Mutating an antibody Fv against a gammaproteobacterial toxin

The target is a toxin from Gammaproteobacteria, or possibly one domain of it: MARYKLSELAEEDLRLISAKTIEKWGLSQAKKYVSLLHETMIQIATTPTLGRNRPELFETARSFPAQKHIVYYWQTEAGIEVARILHQRMDVLIAFE

The starting Fv, with heavy (H:) and light (L:) chains each numbered sequentially, is: VH: DVQLQESGPSLVKPSQTLSLTCSVTGDSVTSQAWSWIRKFPGNRLEYMGYVTRKGKLWYNPSLKSRISITRDTSKNQYYLDLNSVTTEDTATYYCANYNLEYWGQGTLVTVSA VL: DIVLTQSPATLSVTPGNSVSLSCRASQSVNERLHWYQQKSHESPRLLIKYADELESGIPSRFSGSGSGTDFTLSINSVETEDFGMYFCQQSDDVPFTFGGGTKLEIK

All structures and binding effects here are computed predictions that still need experimental confirmation.

Q: Is a mutant with L:Arg32 to Ile in CDR-L1 and L:Tyr50 to Gln in CDR-L2 predicted to bind better or worse than the starting design?

A: Far worse. L:Arg32 originally hydrogen bonds to the backbone of target Gln88 and Met90, while L:Tyr50 lies against target Arg89 and hydrogen bonds with it. The mutant cannot be placed reliably on the toxin. Losing these anchors may be why, though the two mutations cannot be judged separately. The start remains the working design.

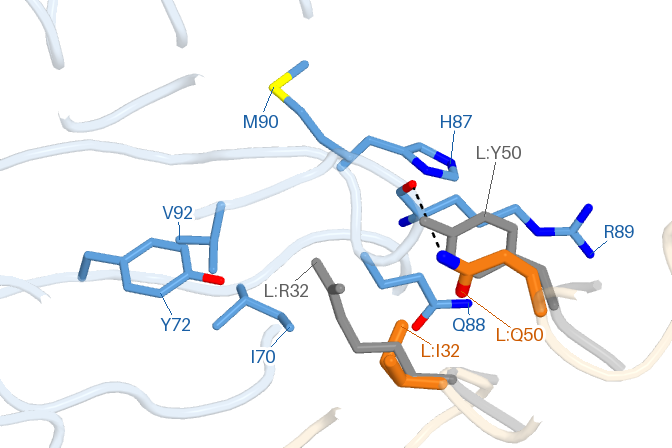
L:Arg32 to Ile and L:Tyr50 to Gln near target Gln88, Arg89 and Met90, with old side chains gray, new ones orange and target residues blue. Each close-up shows one of several predicted models, with close polar atoms joined by dashes; the text counts only contacts that most of the models share.

Q: What is the predicted binding consequence of L:Asp93 to Leu in CDR-L3?

A: Improvement. Leucine gives up the salt bridge to target Arg52 but still rests against that residue, and L:Gln27 gains a hydrogen bond to it. With L:Asp92 nearby to supply negative charge, covering the arginine's hydrocarbon stem may be more useful. This mutant becomes the working design.

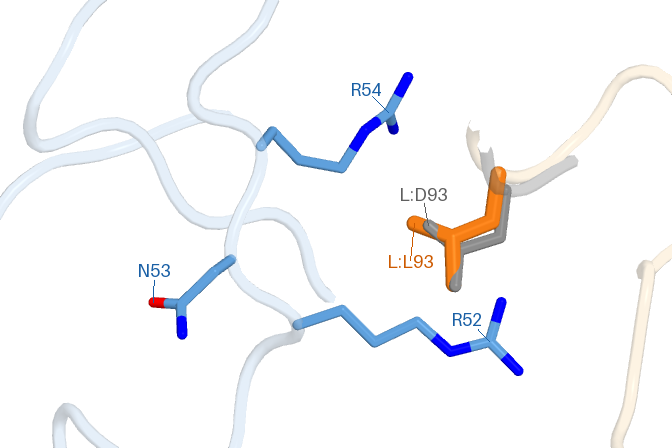
L:Asp93 to Leu beside target Arg52, Asn53 and Arg54.

Q: Does L:Arg32 to Lys lose predicted affinity?

A: Yes, affinity is lost. Lysine only grazes target Tyr72 and Gln88, without arginine's hydrogen bonds to the Gln88 and Met90 backbone. The charge is unchanged, so the reach and multiple donors of the guanidinium group probably matter. Arginine stays.

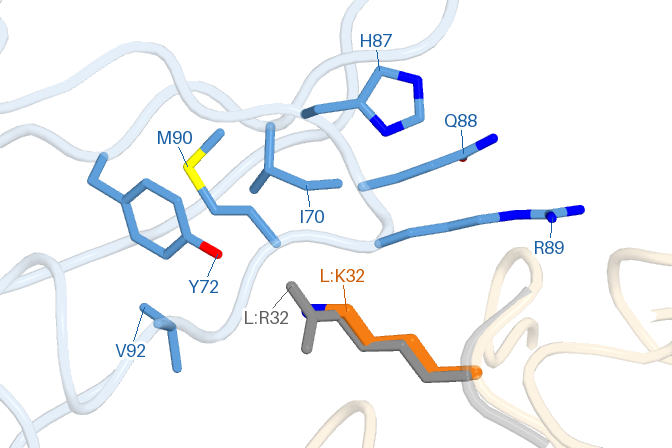
L:Arg32 to Lys near target Tyr72, Gln88 and Met90.

Q: Is a mutant with H:Tyr50 to Phe in CDR-H2 and H:Tyr98 to Ala in CDR-H3 predicted to bind worse than the working design?

A: Yes, it is worse. Both tyrosines sit against target Leu93. Phenylalanine keeps that contact and adds target Glu56, but alanine hardly reaches the leucine, and H:Thr52 loses touch with it. Thinner hydrophobic cover is a plausible cause, although neither mutation is tested alone. Both are dropped.

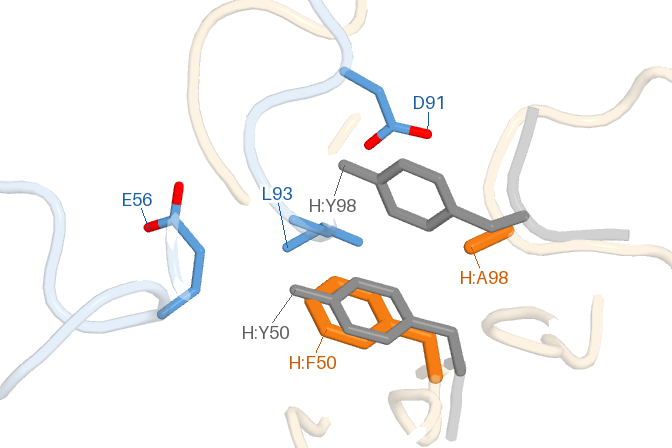
H:Tyr50 to Phe and H:Tyr98 to Ala around target Glu56, Asp91 and Leu93.

Q: Will H:Tyr98 to Glu with H:Asn99 to Asp, both in CDR-H3, let the binder engage the target more strongly?

A: No, less strongly, by prediction. Glutamate still touches target Leu93, but the hydrogen bond from position 99 to target Asp91 disappears. Both new carboxylates lie near that aspartate, which suggests charge repulsion. The working design is unchanged.

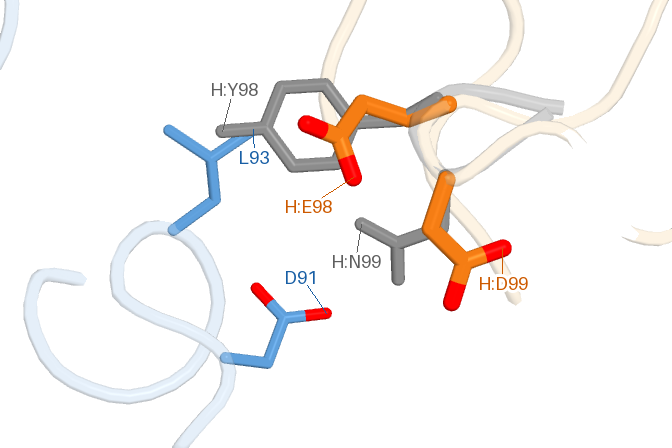
H:Tyr98 to Glu and H:Asn99 to Asp near target Asp91 and Leu93.

Q: Could H:Tyr50 to Val with L:Arg32 to Met give the binder a tighter hold?

A: No, the modelled hold is looser. Valine scarcely reaches target Leu93. Methionine leans on target Arg89 but cannot donate arginine's hydrogen bonds to the Gln88 and Met90 backbone. Either loss could contribute, and neither mutation is kept.

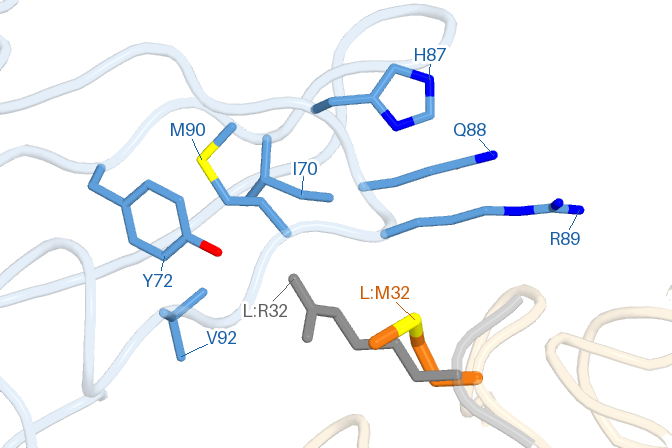
L:Arg32 to Met near target Gln88, Arg89 and Met90.

Q: Would H:Lys54 to His in CDR-H2 with L:Glu31 to Gln in CDR-L1 make predicted binding better or worse?

A: Far worse. H:Lys54 only brushes target Glu97, whereas L:Glu31 forms salt bridges with target Lys68 and Arg89 and a hydrogen bond with Gln88. The mutant yields no dependable binding arrangement. Neutralizing the glutamate is the likelier cause, but the pairing leaves that unproven. Both are discarded.

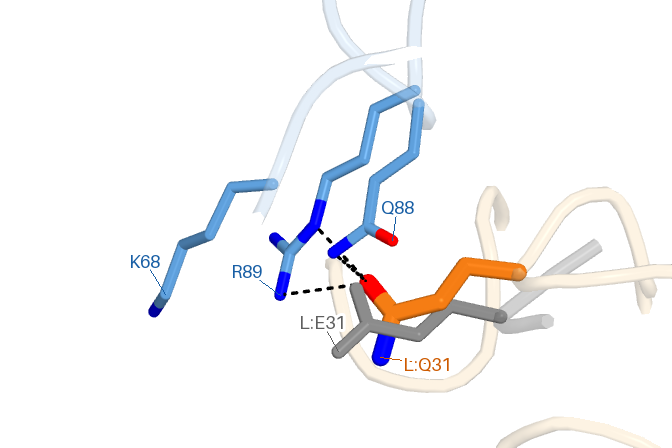
L:Glu31 to Gln beside target Lys68, Gln88 and Arg89.

Q: What verdict describes the predicted effect of L:Asn30 to Asp in CDR-L1?

A: Decline. Asparagine lightly touches target Pro65, Ile70 and Gln88, while aspartate makes no lasting contact. The L:Gln27 bond to target Arg52 also goes, though CDR-H2 gains bonds to target Glu97. A charge may be unwelcome beside this partly nonpolar patch. Asparagine stays.

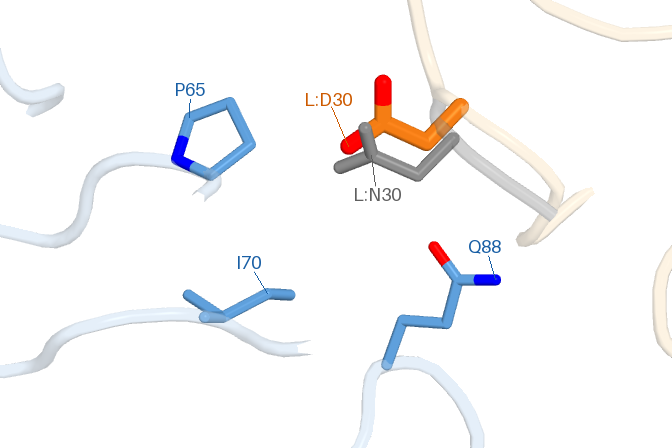
L:Asn30 to Asp near target Pro65, Ile70 and Gln88.

Q: Does H:Arg53 to Val in CDR-H2 cost predicted affinity?

A: Yes, affinity falls. Arginine lies along target Glu97 and forms a salt bridge with it, while the short, neutral valine makes only glancing contact. New hydrogen bonds from H:Thr52 and H:Lys54 to Glu97 apparently do not compensate. Arginine is retained.

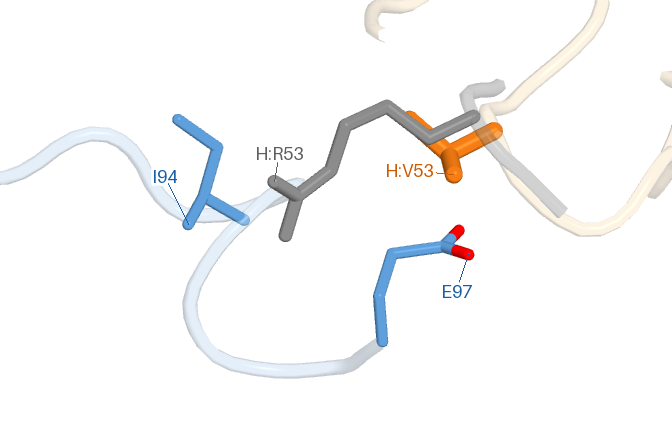
H:Arg53 to Val near target Ile94 and Glu97.

Q: Is a mutant with L:Tyr50 to Phe in CDR-L2 and L:Val94 to Pro in CDR-L3 expected to bind worse than the working design?

A: No, it is better. Phenylalanine loses the hydrogen bond to the backbone of target Arg89, but keeps the ring contact and the bond from its own backbone. Proline touches target Glu56, as valine does. The contacts do not explain the gain, though proline might stiffen the loop. Both mutations join the working design.

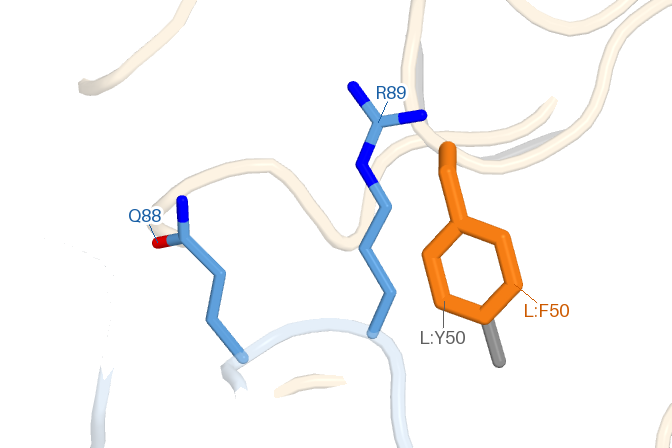
L:Tyr50 to Phe beside target Gln88 and Arg89.

Q: Will H:Tyr98 to His let the binder engage the target more strongly?

A: Yes, more strongly in the prediction. Histidine preserves the contact with target Leu93 and adds a hydrogen bond to target Asp91. A compact ring that can donate a hydrogen bond seems to suit this mixed greasy and acidic spot. H:Arg53 and H:Lys54 also settle against target Ile94 and Glu97, respectively. The mutation is carried forward.

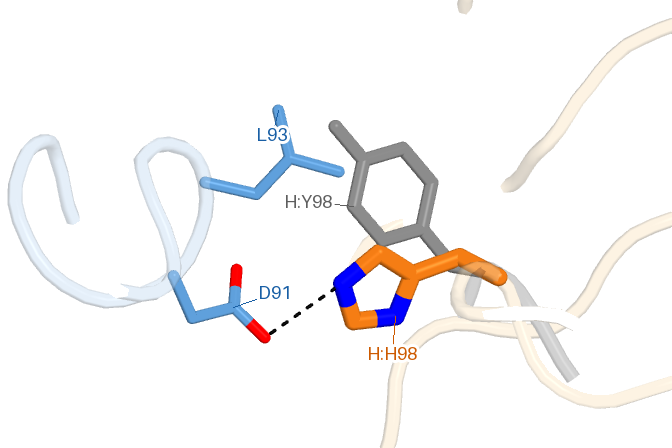
H:Tyr98 to His beside target Asp91 and Leu93.

Q: Could H:His98 to Ile with L:Leu93 to Asp tighten the binder's hold?

A: No, the predicted hold is much looser. Isoleucine touches target Leu93 but cannot hydrogen bond to target Asp91. The restored aspartate meets target Arg52 without regaining its salt bridge, and the L:Gln27 bond to Arg52 is lost. Two earlier gains are removed together, so both changes may contribute. Neither is kept.

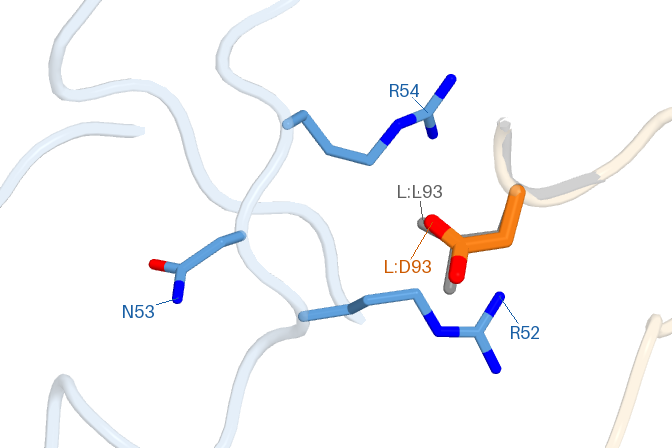
L:Leu93 to Asp near target Arg52, Asn53 and Arg54.

Q: Would L:Gln27 to Leu in CDR-L1 with L:Leu93 to Tyr make predicted binding better or worse?

A: Neither; about the same. Tyrosine extends the contact from target Arg52 to Arg54 and hydrogen bonds to the Asn53 backbone. Leucine at position 27 loses glutamine's hydrogen bond and most of its contact with Arg52. A gain and a loss may cancel. The working design stands.

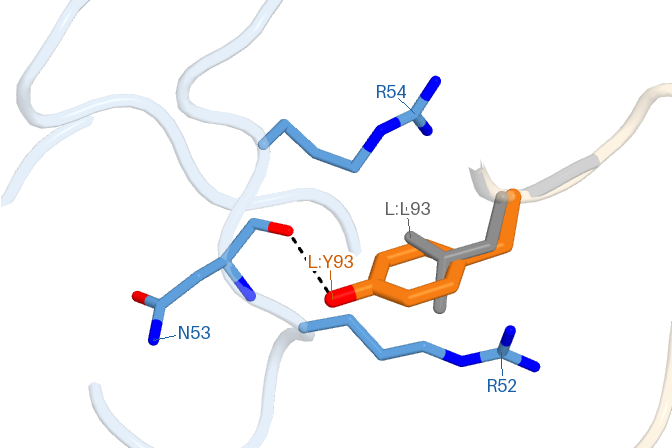
L:Leu93 to Tyr beside target Arg52, Asn53 and Arg54.

Q: What is the predicted binding consequence of H:Trp34 to Arg in CDR-H1?

A: None. Neither side chain makes sustained contact with the toxin, which may explain why such a drastic swap leaves binding about the same. This does not show that the antibody's fold would tolerate it. Tryptophan stays.

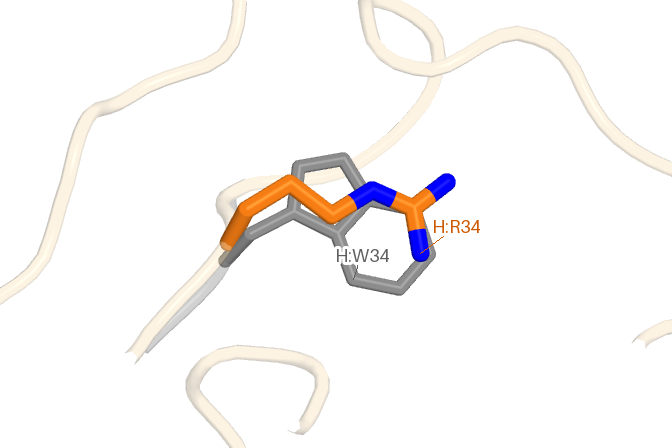
H:Trp34 to Arg, with no target residue close enough to be drawn.

Q: Does a mutant with L:Ser91 to Asp and L:Leu93 to Tyr, both in CDR-L3, lose predicted affinity?

A: No, it gains affinity. Tyrosine again lies against target Arg52 and Arg54 and bonds to the Asn53 backbone, this time with L:Gln27 intact. L:91 has no persistent target contact as either serine or aspartate. The broader reach of tyrosine is an appealing explanation, but an indirect effect of the aspartate cannot be excluded. Both enter the working design.

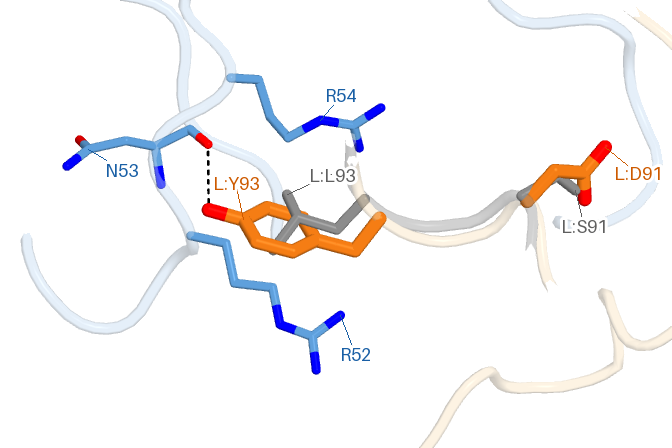
L:Leu93 to Tyr and L:Ser91 to Asp, with target Arg52, Asn53 and Arg54.

Q: Is H:Tyr50 to Ser expected to bind worse than the working design?

A: Yes, far worse. Tyrosine rests against target Leu93, while serine makes no stable contact with the toxin. This single mutation suggests that the bulky ring matters, consistent with the earlier decline in the mutant containing valine here. Tyrosine is retained.

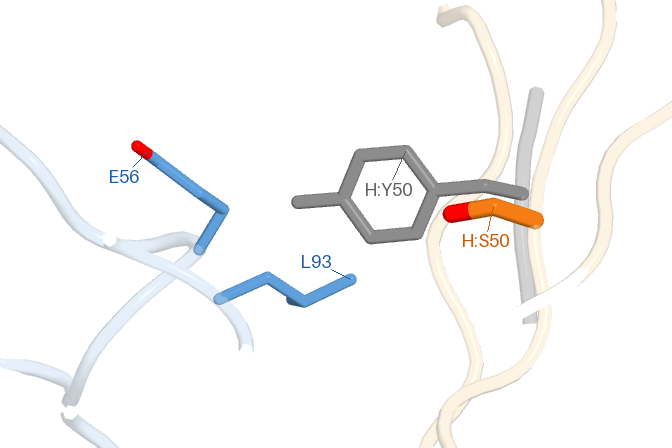
H:Tyr50 to Ser near target Glu56 and Leu93.

Q: Will H:Lys56 to Thr in CDR-H2 let the binder engage the target more strongly?

A: No, about as strongly, by prediction. Lysine hydrogen bonds to the backbone of target Glu56 and Leu57. Threonine loses those bonds, while the H:Arg53 backbone gains one to target Glu97. The lysine's bonds may be worth little, or their loss may be offset. Lysine stays.

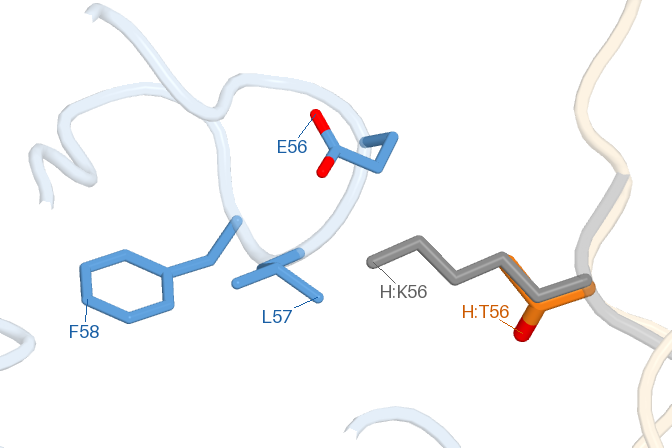
H:Lys56 to Thr near target Glu56, Leu57 and Phe58.

The best design combines H:Tyr98 to His, L:Tyr50 to Phe, L:Ser91 to Asp, L:Asp93 to Tyr and L:Val94 to Pro. It has a confidently modelled interface and is predicted to bind far better than the start. Its sequence is: VH: DVQLQESGPSLVKPSQTLSLTCSVTGDSVTSQAWSWIRKFPGNRLEYMGYVTRKGKLWYNPSLKSRISITRDTSKNQYYLDLNSVTTEDTATYYCANHNLEYWGQGTLVTVSA VL: DIVLTQSPATLSVTPGNSVSLSCRASQSVNERLHWYQQKSHESPRLLIKFADELESGIPSRFSGSGSGTDFTLSINSVETEDFGMYFCQQDDYPPFTFGGGTKLEIK

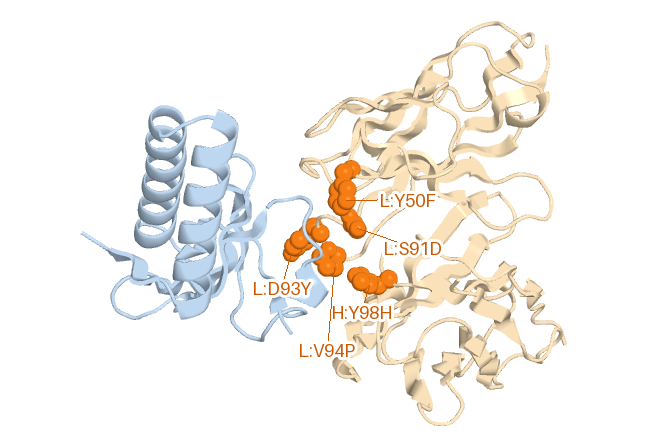
The whole final complex, with the target pale blue, the binder pale orange and side chains that differ from the start as orange spheres.

Around target Lys68 and the loop from Gln88 to Met90, the predictions favor arginine at L:32 for backbone hydrogen bonds, an aromatic ring at L:50 against Arg89, and acidic partners at L:31, L:52 and L:53, the last two never varied. Around target Arg52 to Arg54, they favor leucine or tyrosine at L:93, supported by L:Gln27 and L:Asp92, with L:Pro94 against target Glu56.

On the heavy chain, they favor a large ring at H:50 against target Leu93, histidine at H:98 and asparagine at H:99 to hydrogen bond with target Asp91, and arginine at H:53 to pair with target Glu97. H:56 appears more tolerant. The changes to avoid, on these predictions, are acids beside target Asp91 or at L:30, small side chains around target Leu93, and replacing the charged anchors L:Arg32, H:Arg53 and probably L:Glu31.